# Nanobody substitutions against a bacterial trypsin-like serine protease

The starting design is a nanobody modelled against the strands and nearby loops of a bacterial trypsin-like serine protease, whose sequence here may be a single domain.

Target sequence: METMKIKVTKAEWDLRAKTKFLRVDGIVMVDSFDDEVIAEQDEDHAVNEKILTINIAINPSGGPKQRQPLPFHFVRMTDGCEPWTHIQAKDRSGTSVNYPITKISYA

Starting nanobody: QVQLQESGGGLVQPGGSLRLSCAASGFTFSDSIMYWVRQAPEKGLEWVSTILQDPSDTYYKDSVKGRFTVSRDNAKNTLYLQMNSLKPEDAAQYYCATFLDFPRNQKYRGQGTQVTVSS

The predicted pose of the binder on its target:
């Protein structure tokens, strides 16, 4: 199993609108540009209540193999009062990264 | 509507240089992760370079490291690829690309610009 690198580039909790969103962006190293990357919350294996866990799944396309980054994106509606302080992004190989959540509100 | 428009391709001798540009509109460019990919005739798309929202975060295919430099100007909504020490194997149609429309993560790319390296 090759070491798969996950990097989170943004975790922002936008509280400015009536509907509040948590958005997480990043990259994951894959074998083909045509692979599909899916980011979904893992509610069954959460570390603790302050960490929102996101599973990064890669569906192989069967295309030409070339190690490269592809983006992942996660968005969910929130009430804005959930206890989250960090996200954890992990893949099926066990590679994981933690990343702090930035709350965005009106100044 | 999302638009990506590549330019700057042309004919160059081996060892030469070209600078590609990609003008972007219809989405928030500064929030995007941008890609350069290329395609030679009868081959699949080949990843070349990625630049994250932070312009200092760049990634390159091994065979182009040290020769190509990706950059972005968020004020001008423009992505660049500086290609130095060009080789015949770099000849291809070059596309800029991005992924939008979350969570579907829909792929977008332009029509491309041709890079030809004469031997």
């Amino acid at each position: 199993m090759e070491t798969m690198k996950i990097k989170v580039t943004k975790a922002e909790w936008d509280l400015r609108a009536k509907t509040k969103f948590l958005r997480v962006d990043g990259i994951v190293m894959v074998d083909s540009f045509d692979d599909e990357v899916i980011a979904e919350q893992d509610e069954d294996h959460a570390v603790n209540e302050k960490i929102l866990t996101i599973n990064i799944a890669i569906n192989p396309s069967g295309g030409p193999k070339q190690r490269q980054p592809l983006p992942f994106h996660f968005v969910r509606m929130t009430d804005g009062c959930e206890p989250w302080t960090h996200i954890q992004a992990k893949d099926r190989s066990g590679t994981s990264v933690n990343y702090p959540i930035t709350k965005i509100s009106y100044a | 509507q999302v638009q990506l428009q590549e330019s700057g391709g042309g004919l160059v001798q081996p060892g030469g240089s070209l600078r590609l540009s990609c003008a972007a509109s219809g989405f928030t460019f500064s929030d995007s992760i941008m890609y350069w990919v290329r395609q030679a005739p009868e081959k699949g798309l080949e990843w070349v370079s990625t630049i994250l929202q932070d312009p200092s975060d760049t990634y390159y295919k091994d065979s182009v490291k040290g020769r190509f430099t990706v950059s972005r100007d968020n004020a001008k909504n423009t992505l660049y690829l500086q290609m130095n020490s060009l080789k015949p194997e770099d000849a291809a149609q070059y596309y800029c690309a991005t992924f939008l429309d979350f969570p579907r993560n829909q792929k977008y790319r332009g029509q491309g610009t041709q890079v030809t390296v004469s031997s």

Binding has not been measured, so every structure and outcome here is a computed prediction. Numbering runs sequentially along each chain and follows no antibody scheme.

The binder's Y35, W47, T50, Y59 and F99 cover the target's Q68 to P71 stretch, and its V37, L45 and F99 gather around target F33. Salt bridges link binder D31, D57 and K107 to target K10, K7 and D34, respectively. Each step modifies the parent, the best design so far, and only improvements are carried forward.

## Step 1: D31N/F99G

Does D31N/F99G sacrifice binding strength?

Result: No, predicted strength is preserved. In CDR1, N31 gives up the salt bridge to target K10. In CDR3, glycine removes the ring that lay against target F33, L70 and P71. The contacts do not explain why these losses cost so little.

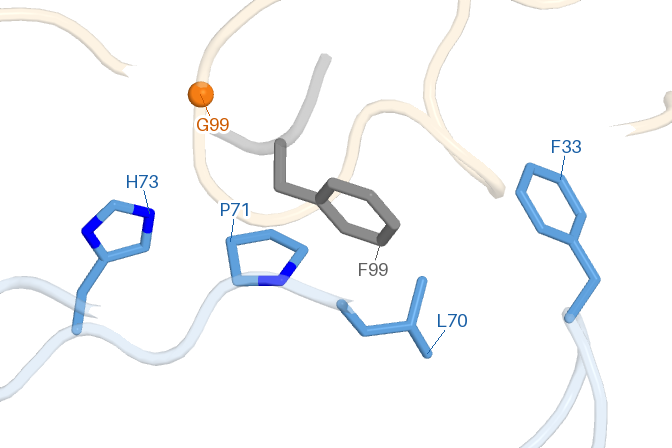
F99G beside target F33, L70, P71 and H73, with the old side chain gray, the new one orange and target residues blue. The close-ups each come from a single predicted structure, whose polar contacts are dashed; only those that persist from model to model count as bonds in the text.

## Step 2: F102D

Does F102D make the nanobody bind better?

Result: No, predicted binding stays about the same. This CDR3 position loses its contact with target H73, but neighboring binder D101 takes it up, which may compensate.

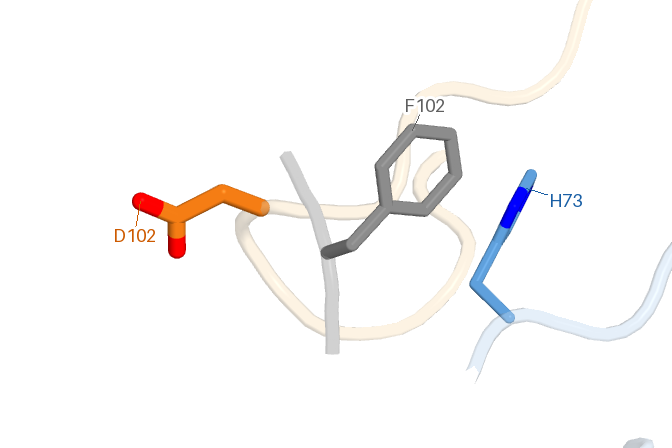
F102D near target H73.

## Step 3: L52I/D101Y

Does L52I/D101Y help, hurt or make no difference?

Result: It helps predicted binding, and both substitutions enter the parent. In CDR2, I52 adds target T9 to the existing K7 and I27 contacts. In CDR3, D101 had no stable partner, whereas Y101 takes over from binder F102 against target H73, a plausible pairing of rings. Binder I33 also gains target I27, while binder K61 loses its hydrogen bond to target Q66.

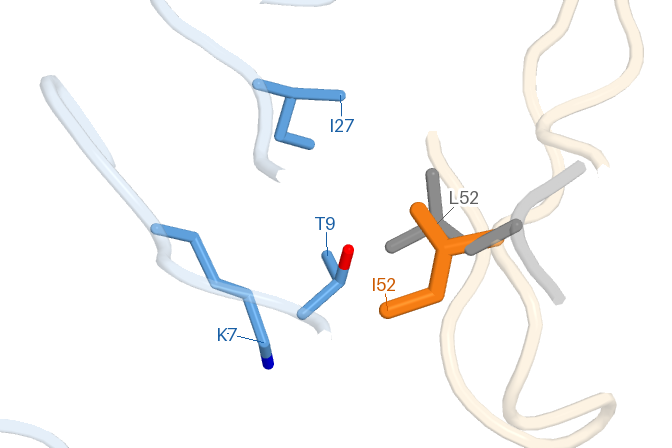
L52I with target K7, T9 and I27.

## Step 4: Q53L/Y59L

Does Q53L/Y59L cost binding strength?

Result: Yes, predicted strength falls. In CDR2, L53 cannot make glutamine's hydrogen bond to target T9. L59 meets target P69 where the parent's tyrosine reached M4 and I27, and binder I52 loses target K7. Either substitution could be responsible.

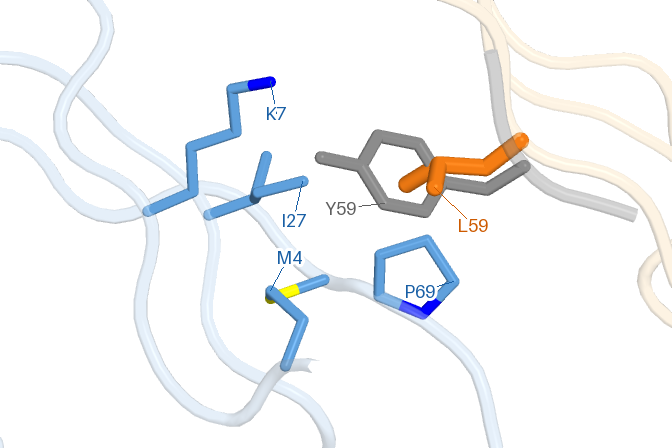
Y59L with target M4, K7, I27 and P69.

## Step 5: Y35N/Y59F

Does Y35N/Y59F improve binding?

Result: No, computed binding is little changed. In CDR1, the shorter N35 loses tyrosine's contact with target P71. F59 retains target M4 and I27 and adds P69, so those contacts appear not to need a hydroxyl. A loss and a gain may be cancelling.

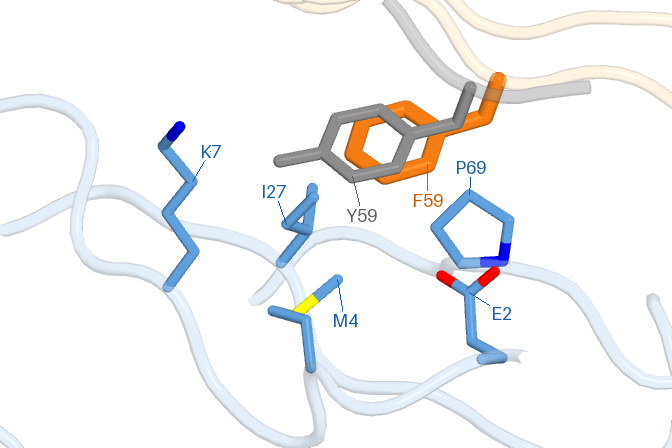
Y59F with target E2, M4, K7, I27 and P69.

## Step 6: I52L

Is I52L helpful, harmful or neutral?

Result: Neutral, as modelled, so I52 stays. Leucine keeps target K7 and I27 but loses T9. Binder I33 leaves target I27, and binder Y101 gains target V75. Since this variant is the starting design plus D101Y alone, the tyrosine probably supplies most of the gain in step 3.

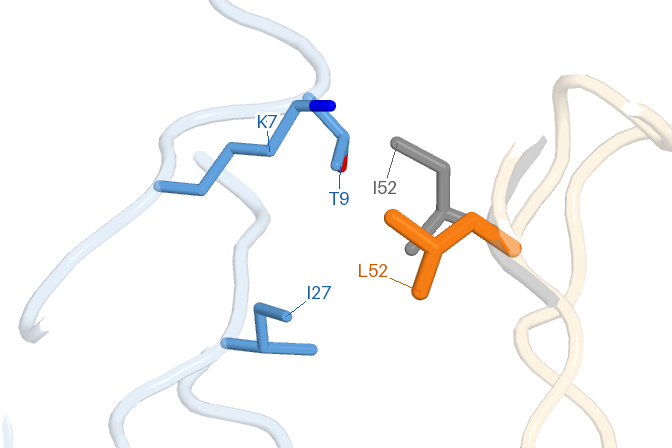
I52L with target K7, T9 and I27.

## Step 7: Y35F/Y59M

Does Y35F/Y59M sacrifice binding strength?

Result: No, predicted strength improves, and this becomes the parent. F35 keeps target P71 and adds P69. M59 keeps target M4 and trades I27 for P69, while binder I52 loses target K7. Less polar side chains may suit this proline-rich surface, though neither substitution can be credited alone.

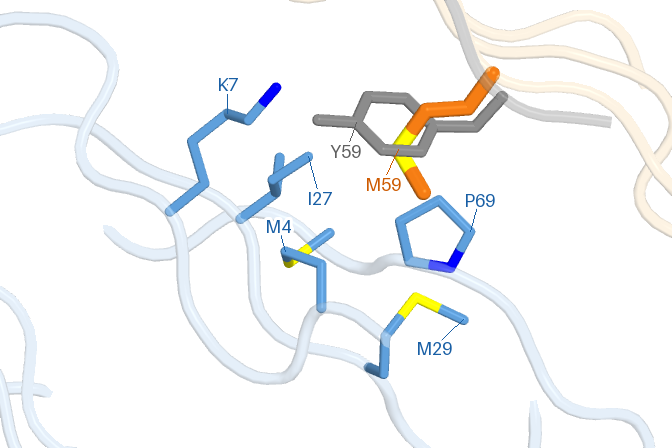
Y59M with target M4, K7, I27, M29 and P69.

## Step 8: I52D

Does I52D make the nanobody bind better?

Result: No, predicted binding holds level. Aspartate retains isoleucine's contact with target T9 and adds a salt bridge to target K7. The cost of drawing a charge out of water may offset the new attraction.

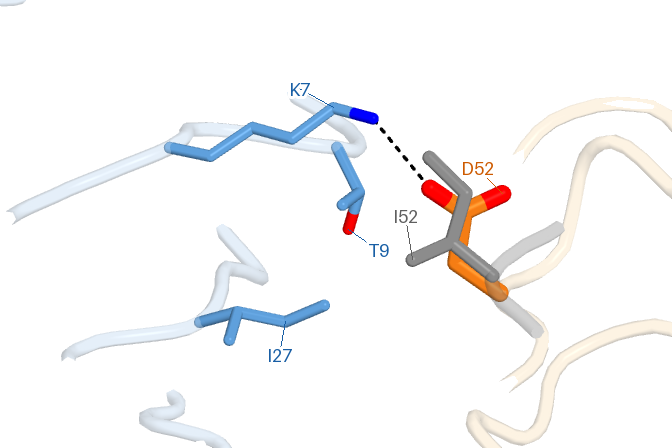
I52D beside target K7, T9 and I27.

## Step 9: I33W

Does I33W help, hurt or make no difference?

Result: It hurts predicted binding severely. In CDR1, isoleucine rested on target I27, and tryptophan extends to G26 and P71 as well. Binder K107 gains a hydrogen bond to the target D35 backbone, but binder D31, F35 and Q53 lose their links to target K10, P69 and T9. The large ring seems to crowd its neighbors off their partners.

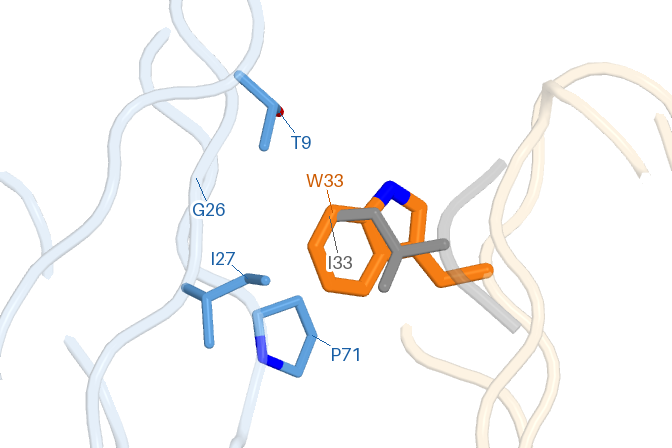
I33W with target T9, G26, I27 and P71.

## Step 10: D31E/D57N

Does D31E/D57N give up binding strength?

Result: Yes, computed strength drops. The longer E31 still forms a salt bridge with target K10, while N57 in CDR2 replaces the bridge to target K7 with a hydrogen bond. The lost charge is the likelier cause, although this step does not isolate it.

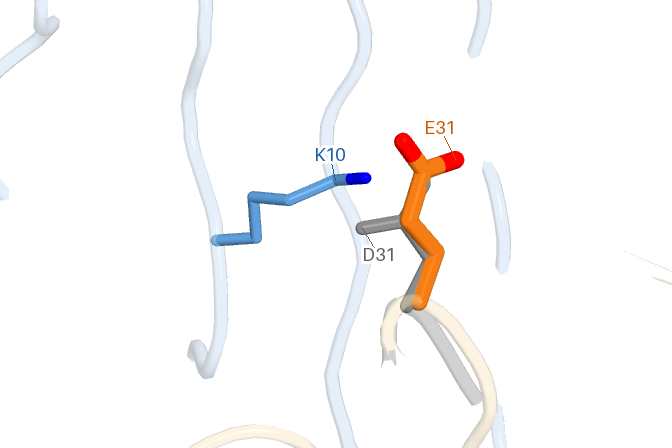
D31E beside target K10.

## Step 11: K107I

Does K107I improve binding?

Result: No, expected binding is about the same. Isoleucine at this CDR3 position still leans on target F33, but lacks lysine's hydrogen bond to that backbone and its salt bridge to target D34. Those polar links may contribute little overall.

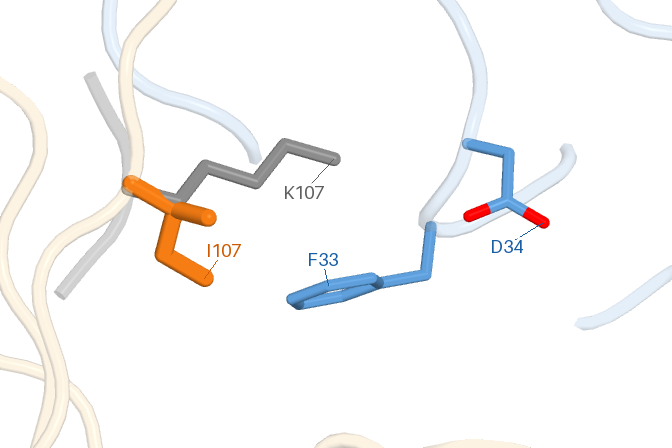
K107I with target F33 and D34.

## Step 12: I33E/D57P

Is I33E/D57P helpful, harmful or neutral?

Result: Very harmful to predicted binding. E33 exchanges the nonpolar contact with target I27 for a hydrogen bond to H73, and P57 loses the salt bridge to target K7. The binder shifts, with its F35, M59 and K107 losing their packing against target P69, M4 and F33. Both the new charge and proline's rigid backbone could contribute.

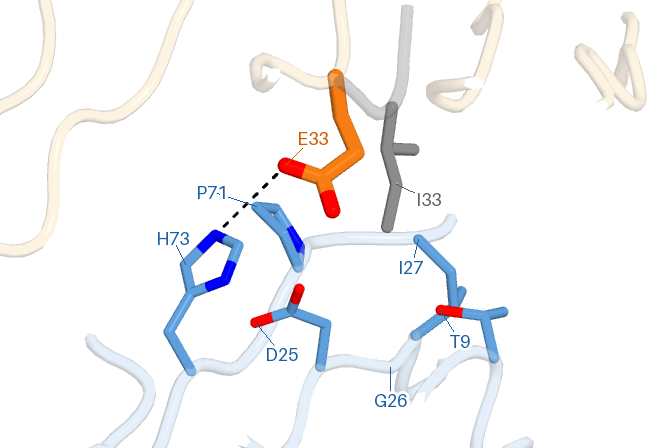
I33E with target T9, D25, G26, I27, P71 and H73.

## Step 13: T50F

Does T50F sacrifice binding strength?

Result: Yes, predicted strength declines. In CDR2, phenylalanine keeps threonine's contact with target P69 and also reaches I27, but binder M59 loses target P69. The ring probably competes for space that methionine already uses.

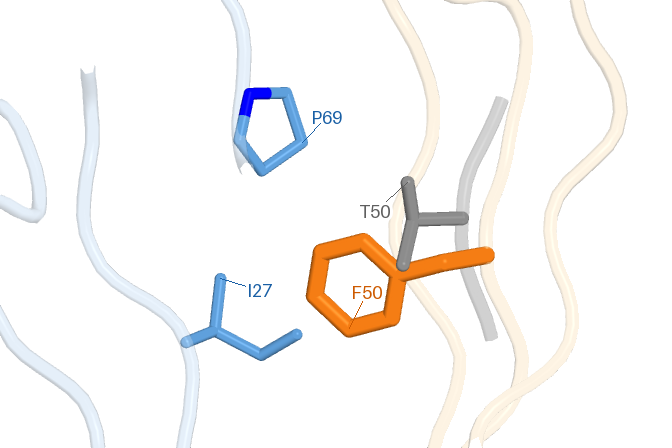
T50F beside target I27 and P69.

## Step 14: Q53H/Y101E

Does Q53H/Y101E make the nanobody bind better?

Result: No, it is predicted to bind worse. H53 lies against target T9 and K10 without glutamine's hydrogen bonds to target T9 and D25. E101 keeps target H73 and forms a salt bridge with target R23, but sits near the negative target D25. Repulsion, the missing tyrosine ring or the lost hydrogen bonds may outweigh the bridge.

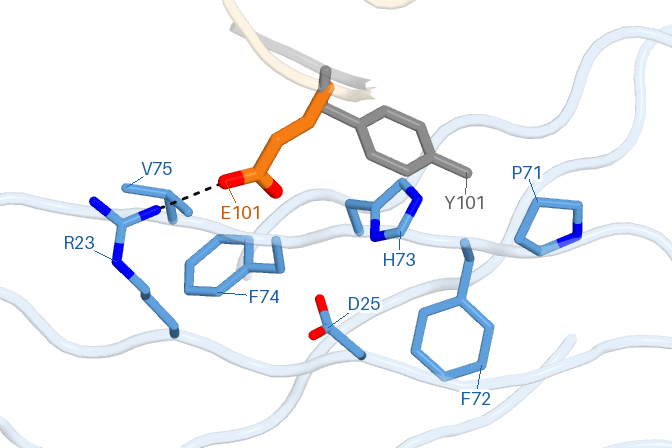
Y101E with target R23, D25 and P71 through V75.

## Step 15: I33Q/Y101W

Does I33Q/Y101W help, hurt or make no difference?

Result: It hurts modelled binding. Q33 trades contact with target I27 for a hydrogen bond to the G26 backbone. W101 spreads beyond target H73 onto P71 and F72, while binder K107 no longer rests against target F33. Losing isoleucine may be the main cost, but the tryptophan cannot be ruled out.

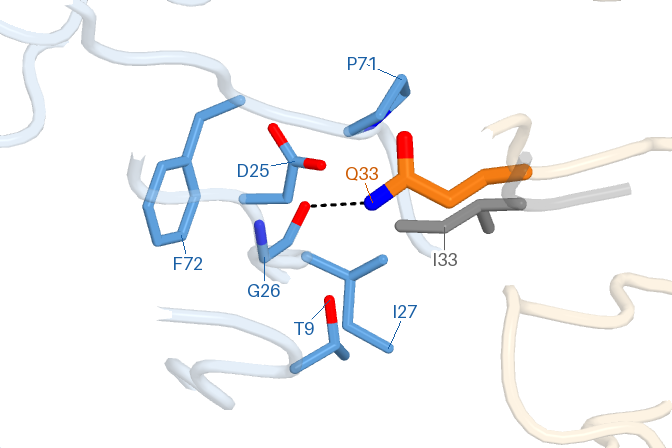
I33Q with target T9, D25, G26, I27, P71 and F72.

## Step 16: A97L

Does A97L cost binding strength?

Result: No, predicted strength rises, and L97 joins the parent. Alanine at the base of CDR3 made no lasting target contact. Leucine reaches target F33, which binder F99 now leaves. The longer nonpolar side chain probably covers this aromatic ring more effectively.

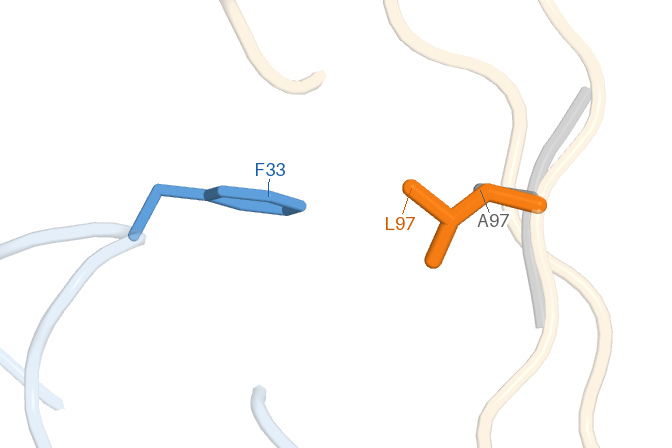
A97L beside target F33.

## Step 17: T50W/D57E

Does T50W/D57E improve binding?

Result: No, predicted binding is far worse. T50 only grazed target P69, whereas W50 presses on target K7, I27 and P69, and binder M59 again loses that proline. E57 retains the salt bridge to target K7. The resemblance to step 13 suggests crowding at position 50, though the longer acid may contribute.

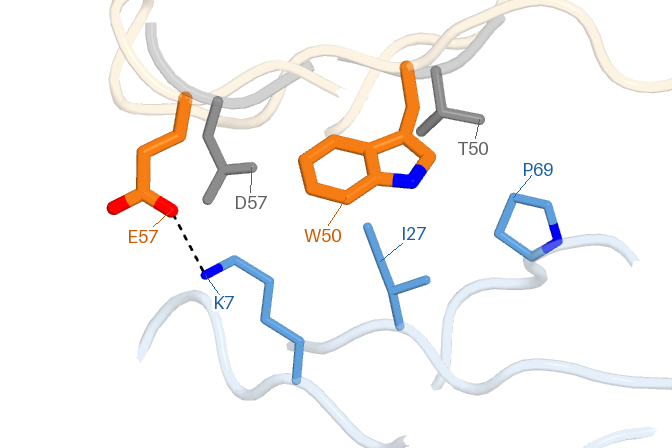
T50W/D57E with target K7, I27 and P69.

## Step 18: D31N/L97V

Is D31N/L97V helpful, harmful or neutral?

Result: Neutral in the prediction. N31 holds target K10 by a hydrogen bond in place of the salt bridge, and V97 still reaches target F33. Binder F99 returns to that ring and binder F35 gains target L70, perhaps compensating for the smaller valine.

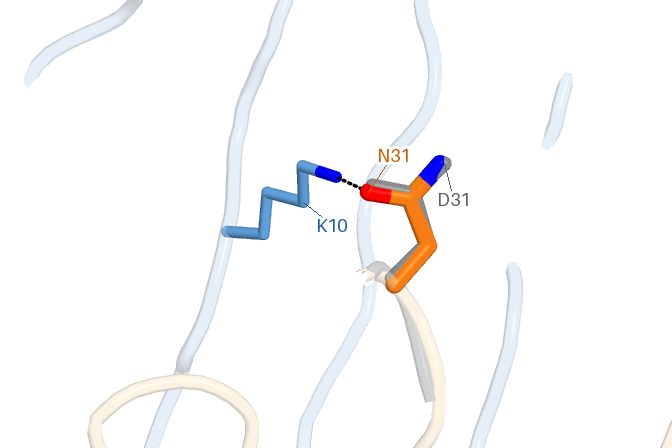
D31N beside target K10.

## Step 19: I33T/N105V

Does I33T/N105V sacrifice binding strength?

Result: Yes, computed strength falls. T33 only brushes target I27, and V105 in CDR3 loses asparagine's faint contact with target V37. Binder Y101 gains target P71, but hydrogen bonds disappear from binder Q53 to target T9 and D25, and from binder K107 to the target F33 backbone. Earlier steps point to position 33, without isolating it here.

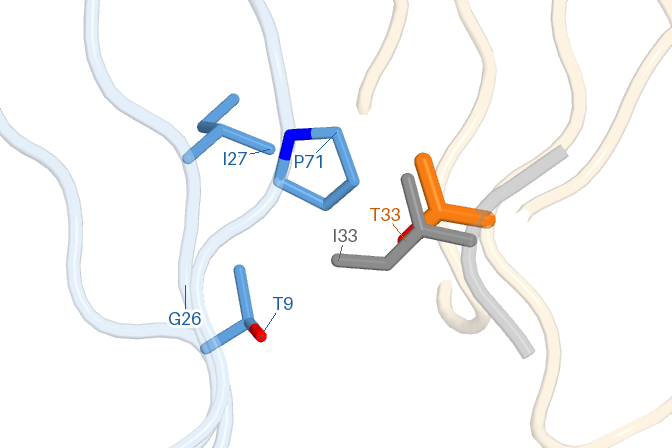
I33T with target T9, G26, I27 and P71.

## Y35F/L52I/Y59M/A97L/D101Y

The best design overall comes from step 16. It is predicted to bind far better than the starting design, and its interface is modelled with confidence.

Final nanobody: QVQLQESGGGLVQPGGSLRLSCAASGFTFSDSIMFWVRQAPEKGLEWVSTIIQDPSDTMYKDSVKGRFTVSRDNAKNTLYLQMNSLKPEDAAQYYCLTFLYFPRNQKYRGQGTQVTVSS

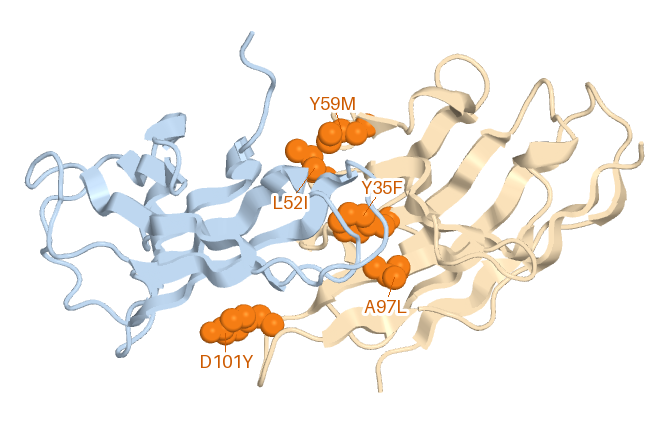
The whole final complex, with the target pale blue, the binder pale orange and side chains that differ from the start as orange spheres.

## What does this target want from a binder?

The predictions favor well-fitted nonpolar side chains. Binder F35, W47, M59 and F99 cover the strand around target P69 and P71, and binder V37, L45 and L97 surround target F33, where valine may also serve at position 97. Tyrosine is favored at binder position 101, against target H73. Binder I33 suits target I27: every variant replacing it fares worse, although only tryptophan is tested alone.

Among polar contacts, the predictions favor keeping binder Q53 for target T9 and D25, and binder D57 for target K7, though this rests on paired substitutions. The charges at binder positions 31 and 107 appear dispensable, and position 52 accepts isoleucine, leucine or aspartate.

The substitutions to avoid, by these predictions, are large rings at binder positions 33 and 50, and probably polar residues at 33 or an acid near target D25. A side chain that adds contacts can still weaken predicted binding when it crowds its neighbors away from theirs.